Q: What is the target, and how does the starting design sit on it?

A: The target is type II secretion system protein N from Pseudomonadota, possibly just one domain of it. All structures and binding outcomes here are computed predictions, with nothing measured in an assay.

Q: The target sequence is: TPFTTLDLQGDVRLGWPDWRMIGQNAFGQLTVTIDSMSSRVSRVKPLGSYRAVLQAKGTDADLDLSTTQGPLFLDGHGSFGPGHGSFRGTAHAAPEQQANLAGLLNLLGHPIGNNQVSLIFGDATR

The starting binder, a 63-residue minibinder, is: MESARERLRRKILRAFMEFLEELIKRAKDAMRRSSSSSGDGEYSFRVRIKITADGSVEIFMER

A model of the two together, with the target as the first chain:
């Protein structure tokens, strides 16, 4: 049986309070909330709850990620389009869970001090 | 030099992009059922996203 590297689960609410389609192009806002996210690779459950807001701009979209509830805090900004995507942000753990989440944080990002990691995903070119 | 963690991070991004594409598709389908090119709405579901060591990405959605 293949080893599972990451196994995430959670309750998702998808909303589009202002969304318009013109052909294949999307414009407006899409909100995604993930409640009580967990992973089989972590004994800390839940890891947290998060909110992502996408601003669609035709073929591309900007994304803002924030945390509504810890102990794993994720925040950042990304940009996505056909055949490309990137995300830049930070993560840290609530003090009482720092030891328990250290491994996951180091898997996700690069340490930048003060028990934080920088999250850099995808094509981070100019 | 690319490390195992950097490869994993690329797979995480791919999984996230596939998830977003599926969410957009679901919003598009809901709008088509309303016979409108614009509007608002909401869906709720449980998701599981698995990334295996060989690079496979699996996304499961259930209500």
């Amino acid at each position: 049986t293949p080893f599972t590297t990451l196994d995430l689960q959670g309750d998702v609410r998808l909303g589009w309070p202002d969304w318009r389609m013109i052909g294949q192009n999307a414009f407006g806002q899409l909100t995604v909330t993930i409640d009580s996210m967990s992973s089989r690779v972590s004994r800390v459950k839940p890891l947290g709850s998060y909110r992502a807001v996408l601003q669609a701009k035709g073929t591309d979209a900007d994304l803002d990620l924030s945390t509504t509830q810890g102990p794993l805090f994720l925040d950042g900004h990304g940009s996505f389009g056909p055949g490309h995507g990137s995300f830049r942000g930070t993560a840290h753990a609530a003090p009482e869970q720092q030891a328990n989440l250290a491994g996951l944080l180091n898997l996700l990002g690069h340490p930048i001090g003060n028990n934080q990691v920088s999250l850099i995903f995808g094509d981070a070119t100019r | 030099m690319e490390s195992a963690r950097e490869r994993l991070r690329r797979k995480i991004l791919r999984a996230f992009m596939e998830f977003l594409e599926e969410l957009i598709k679901r919003a598009k389908d809901a709008m088509r059922r309303s016979s409108s090119s614009s509007g608002d709405g909401e869906y709720s579901f449980r998701v599981r996203i698995k990334i295996t060591a060989d690079g496979s990405v699996e996304i499961f959605m259930e209500r």

Which parts meet?

A: The binder's first helix lies across a largely hydrophobic target face that includes Leu63, Phe80 and Trp16. Its first strand pairs with the target strand running from Thr5 to Trp16 through backbone hydrogen bonds.

Q: Binder Phe19, in the helix, touches target Val12, while Tyr43, in the strand, pairs with target Leu14 and rests on Trp16. With phenylalanine 19 to tryptophan and tyrosine 43 to asparagine, is predicted binding tightened or loosened?

A: Seemingly neither. Trp19 additionally reaches target Val32 and Ile34, and Asn43 keeps both contacts. The swaps may be individually harmless or may offset each other.

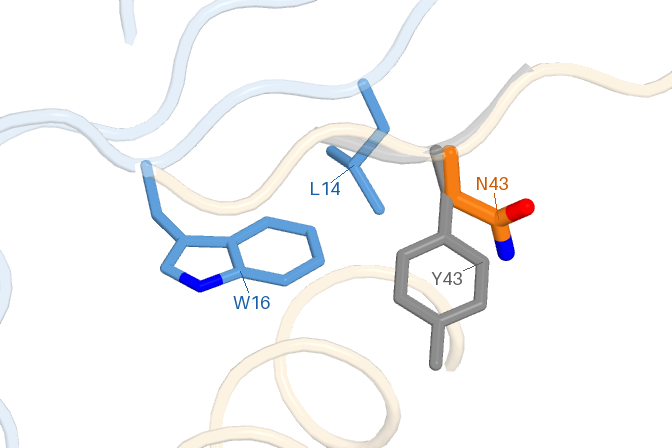
Tyrosine 43 to asparagine beside target Leu14 and Trp16, with the old side chain gray, the new one orange and target residues blue. Each close-up shows one of several predicted models, with close polar atoms joined by dashes; the discussion ignores those that don't recur across predictions.

Q: Helix residue Ala27 touches target Trp16. Does alanine 27 to leucine push predicted affinity up or down?

A: Neither direction, it seems. Leucine adds target Trp19, but binder Arg9 and Ile12 lose touch with target Phe121, which may offset the gain.

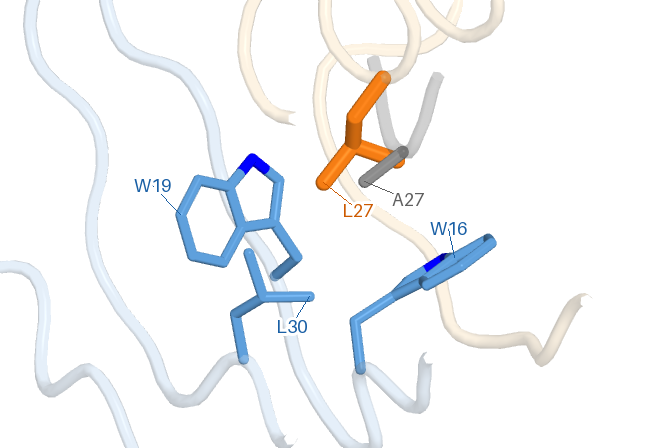
Alanine 27 to leucine near target Trp16, Trp19 and Leu30.

Q: Binder Phe19 touches target Val12, and strand residue Ser44 only grazes target Val12 and Arg13. How would you categorise phenylalanine 19 to tyrosine with serine 44 to asparagine?

A: Affinity-reducing, by prediction. No reliable pose emerges, so there are no new contacts to read. A hydroxyl might suit the greasy surroundings of position 19 poorly, but either swap could be responsible.

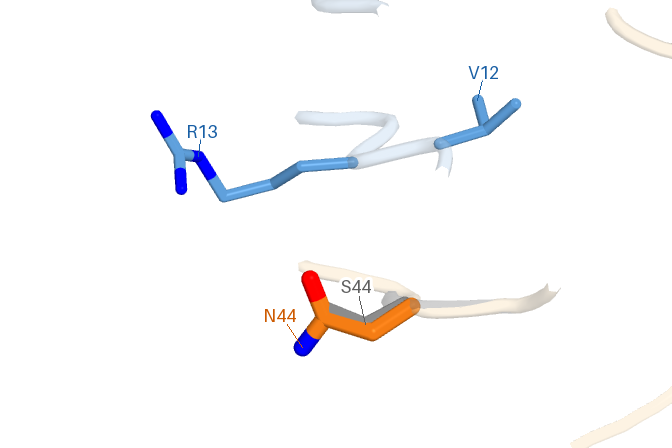
Serine 44 to asparagine near target Val12 and Arg13.

Q: Helix residue Arg9 hydrogen-bonds to the target backbone from Leu107 to Gly109 and to His110; strand residue Arg48 forms a salt bridge with target Asp7. Is weaker binding predicted for arginine 9 to isoleucine with arginine 48 to alanine?

A: Yes, weaker binding is predicted, and the pose is uncertain. Neither replacement can make arginine's side-chain hydrogen bonds, a plausible cause, though the two losses can't be separated.

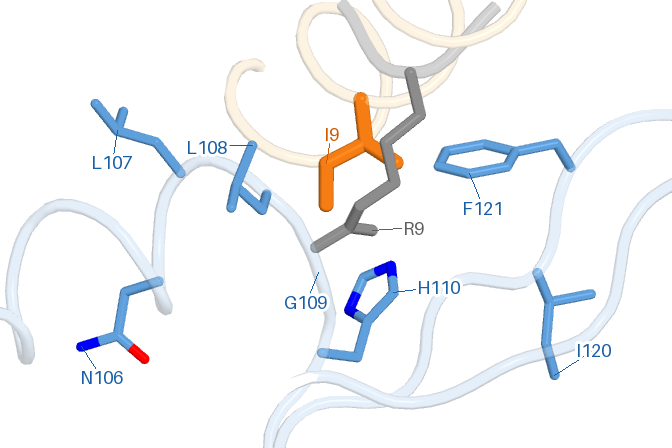
Arginine 9 to isoleucine near target Asn106 through His110 and Phe121.

Q: Mid-helix, Phe16 lies against target Leu63 and Phe80. Summarise the predicted consequence of phenylalanine 16 to tyrosine.

A: Reduced binding. The tyrosine holds no consistent contact with the target. This hydrophobic patch probably offers its hydroxyl no partner to replace the water it would shed.

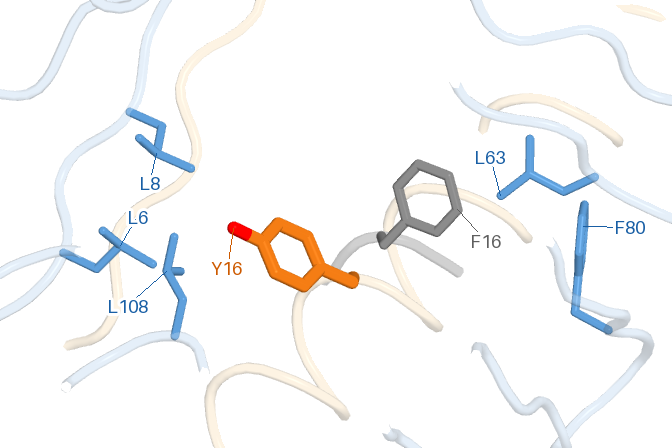
Phenylalanine 16 to tyrosine among target Leu6, Leu8, Leu63, Phe80 and Leu108.

Q: Back to binder Ala27, on target Trp16. With alanine 27 to valine, is predicted binding tightened or loosened?

A: Tightened, by the look of it, making this the best design so far. Valine touches target Trp16, Trp19 and Leu30, and binder Tyr43 now packs against target Leu14. Its compact branched shape seems to fill a hollow that alanine leaves open and the longer leucine fits less neatly.

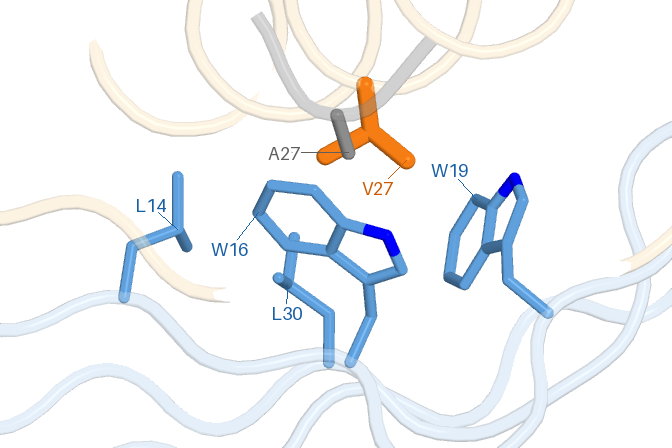
Alanine 27 to valine among target Leu14, Trp16, Trp19 and Leu30.

Q: Strand residue Glu42 just brushes target Leu14, Gly15 and Trp16. Does glutamate 42 to glutamine move expected affinity up or down?

A: Neither, it seems. Glutamine stays just as peripheral, so the charge here probably matters little.

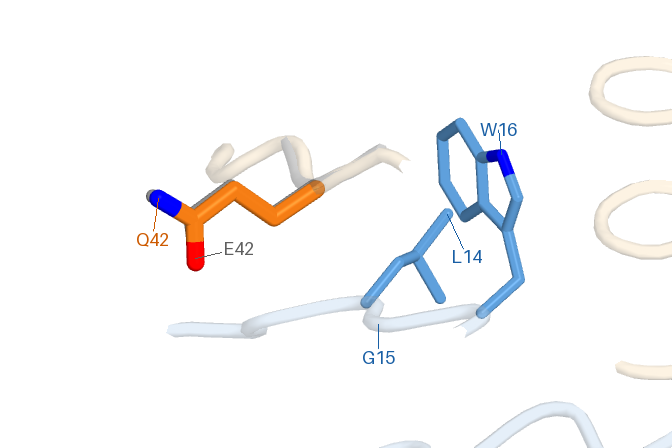
Glutamate 42 to glutamine near target Leu14, Gly15 and Trp16.

Q: Further along the strand, Arg46 forms a salt bridge with target Asp11. Categorise arginine 46 to glutamine.

A: Affinity-neutral, in the prediction. Glutamine hydrogen-bonds to the same aspartate, so a neutral polar partner appears to suffice.

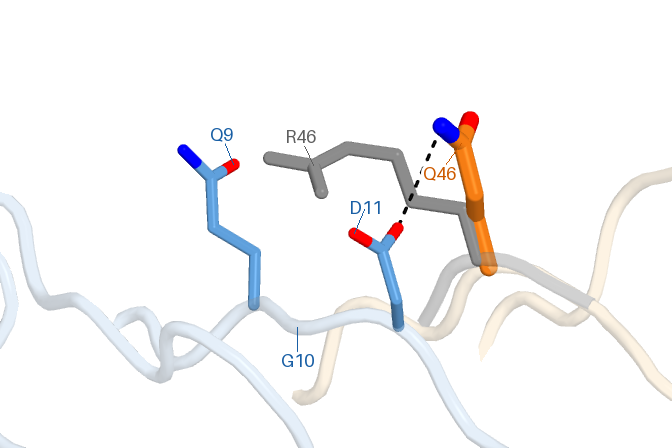
Arginine 46 to glutamine beside target Gln9, Gly10 and Asp11.

Q: Helix residue Leu13 rests on target Phe121. Is the leucine 13 to glutamate variant predicted to bind less well than the best design so far?

A: No, better binding is predicted, and the swap is kept. Glutamate still touches Phe121, while binder Leu8 gains target Phe3 and Thr4, and binder Phe16 gains target Phe87. The helix may settle differently, but no new bond from the glutamate explains the improvement.

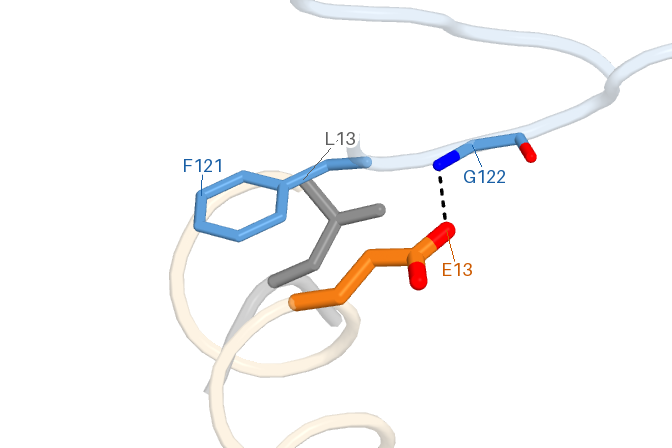
Leucine 13 to glutamate beside target Phe121 and Gly122.

Q: In the loop after the strand, Ala53 touches target Thr4 and shares a backbone hydrogen bond with it. What does alanine 53 to leucine mean for predicted binding?

A: It is essentially unaltered. Leucine touches Thr4 but loses the hydrogen bond, and the extra bulk finds no new partner.

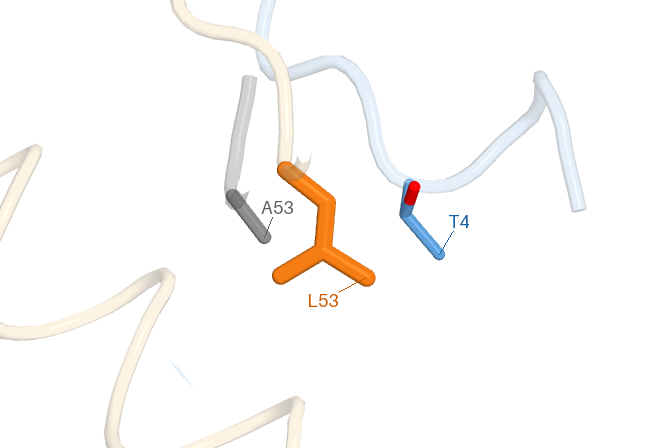
Alanine 53 to leucine beside target Thr4.

Q: Binder Glu13 touches target Phe121, and strand residue Ile49 pairs with the backbone of target Leu8. With glutamate 13 to isoleucine and isoleucine 49 to valine, is modelled binding tightened or loosened?

A: Greatly loosened, by the look of it. Both positions keep those contacts, but binder Phe16 loses target Phe87 and Phe121. Isoleucine is less helix-friendly than glutamate, and valine could leave a gap, so either might unsettle the packing.

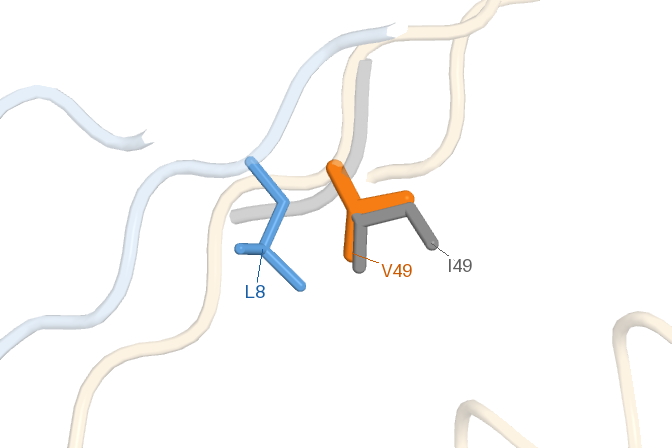
Isoleucine 49 to valine beside target Leu8.

Q: Early in the helix, Leu8 touches target Phe3, Thr4, Thr5 and Leu107, and Ile12 touches target Leu6, Leu107 and Leu108. Do leucine 8 to glutamine and isoleucine 12 to leucine push predicted affinity up or down?

A: Down. Gln8 retains only Leu107, and Leu12 keeps Leu108 but trades the others for target Phe121. Binder Arg9 also loses its hydrogen bonds to the backbone of target Asn106 and Leu107. This end of the helix appears less well anchored, though neither swap can be singled out.

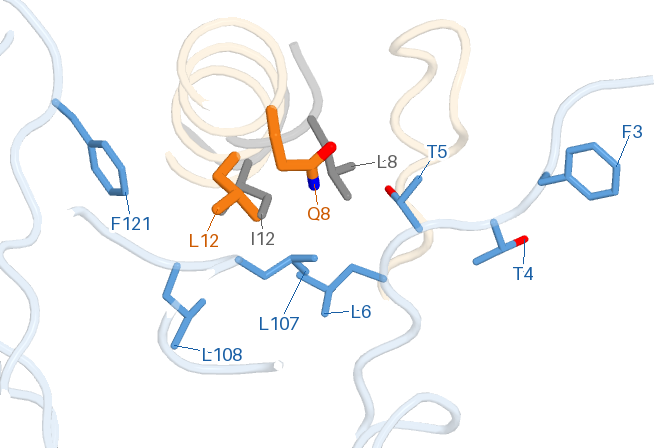
Leucine 8 to glutamine and isoleucine 12 to leucine near target Phe3 through Leu6, Leu107, Leu108 and Phe121.

Q: Binder Val27 sits against target Trp16, Trp19 and Leu30. Categorise valine 27 to isoleucine.

A: Strongly affinity-reducing, by prediction. Isoleucine touches the same residues, while binder Leu20 loses target Leu54. The contacts hardly explain so large a drop. Perhaps the extra carbon on a stiff, branched side chain props the helix away, whereas the more flexible leucine could adjust.

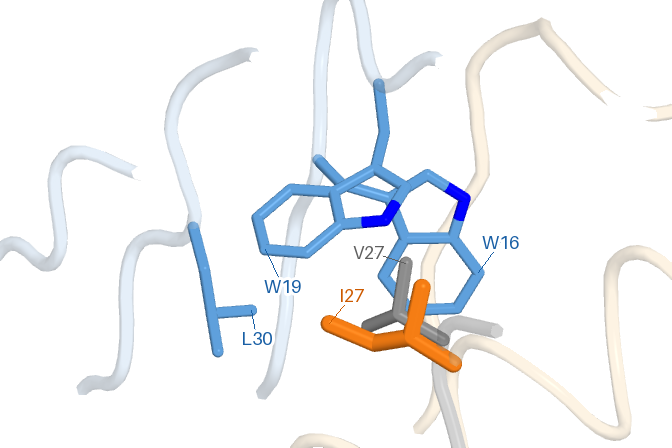
Valine 27 to isoleucine among target Trp16, Trp19 and Leu30.

Q: One helical turn earlier, Leu23 packs against target Leu14 and Val32. Is weaker binding expected with leucine 23 to asparagine?

A: Yes, much weaker binding is predicted. Asparagine finds no lasting contact, and distant binder Leu8 loses target Phe3, Thr4 and Thr5. A short polar side chain likely fails to hold this hydrophobic spot, letting the whole binder shift.

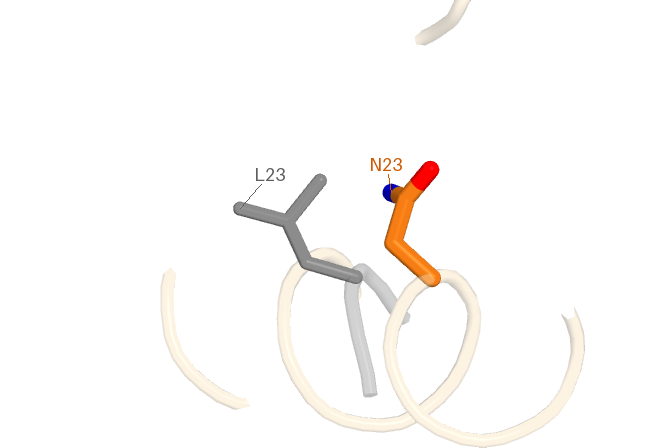
Leucine 23 to asparagine, with the old binder laid onto the new pose and no target residue near enough to draw.

Q: Binder Tyr43 pairs with the backbone of target Leu14 and packs against Leu14 and Trp16. Summarise the predicted effect of tyrosine 43 to leucine.

A: Unaltered binding. Leucine preserves all of those contacts, and binder Ser44 now touches target Arg13. Together with the earlier asparagine variant, this suggests that the backbone pairing matters more than the ring.

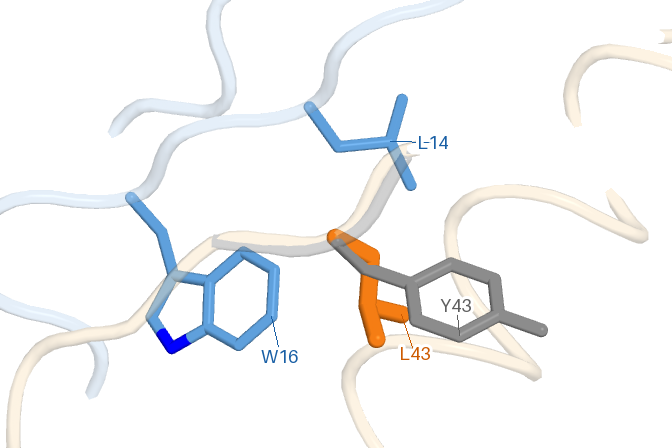
Tyrosine 43 to leucine beside target Leu14 and Trp16.

Q: Helix residue Met17 touches target Phe80, Gly85 and Ser86, and loop residue Asp40 touches target Pro17. With methionine 17 to phenylalanine and aspartate 40 to serine, is predicted binding tightened or loosened?

A: Tightened, by the look of it, and both swaps carry forward. Phe17 keeps methionine's contacts and adds target Phe121 and Gly122, Ser40 stays on Pro17, and binder Arg5 gains a hydrogen bond to the backbone of target Asn106. A ring between two target phenylalanines is an appealing explanation, but serine may contribute too.

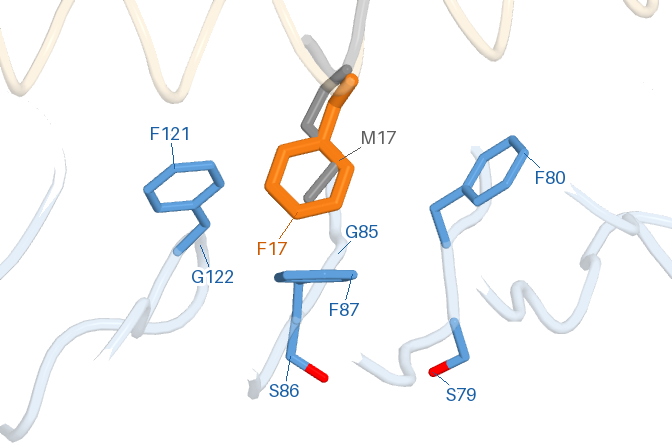
Methionine 17 to phenylalanine near target Phe80, Gly85, Ser86, Phe121 and Gly122.

Q: Near the start of the helix, Arg5 makes that hydrogen bond to target Asn106. Does arginine 5 to valine send expected affinity up or down?

A: Neither direction, it seems. Valine gives up the bond and touches target Pro2 instead, so that hydrogen bond looks replaceable.

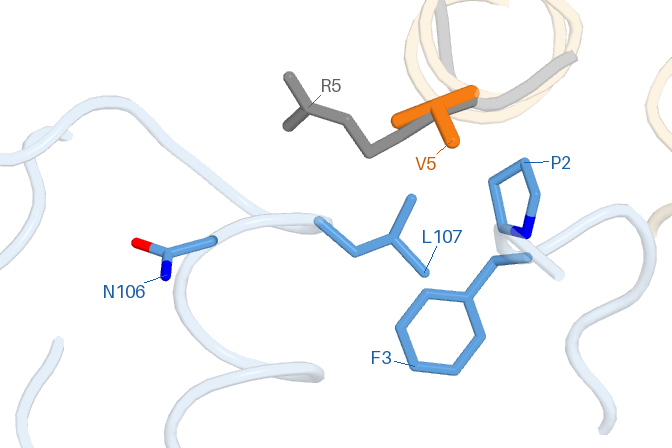
Arginine 5 to valine near target Pro2, Phe3, Asn106 and Leu107.

Q: Which design comes out best overall?

A: The one combining alanine 27 to valine, leucine 13 to glutamate, methionine 17 to phenylalanine and aspartate 40 to serine. It is predicted to bind far better than the start, with a confidently modelled interface.

Its sequence is: MESARERLRRKIERAFFEFLEELIKRVKDAMRRSSSSSGSGEYSFRVRIKITADGSVEIFMER

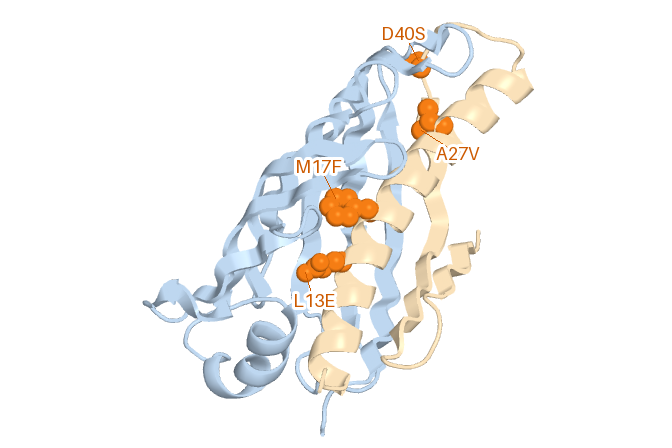
The final complex, with the target pale blue, the binder pale orange and the side chains changed from the start as orange spheres.

Q: What does this target want from a binder?

A: The predictions favor a paired strand beside a closely fitted, mostly hydrophobic helix face. On the binder, they favor phenylalanine at 16 against target Leu63, Phe87 and Phe121, leucine at 23 against target Leu14 and Val32, and valine at 27 by target Trp16, Trp19 and Leu30. Glutamate is preferred to leucine at 13.

Evidence from paired swaps is less direct, but supports phenylalanine at 17 with serine at 40, and keeping binder Leu8, Ile12, Ile49 and the hydrogen-bonding Arg9. The strand seems to hold mainly through its backbone, with latitude in the side chains at 42, 43 and 46; positions 5 and 53 also tolerate change.

The predictions argue against a hydroxyl on the ring at 16, a small polar residue at 23, and isoleucine at 27, where a single extra carbon appears very costly.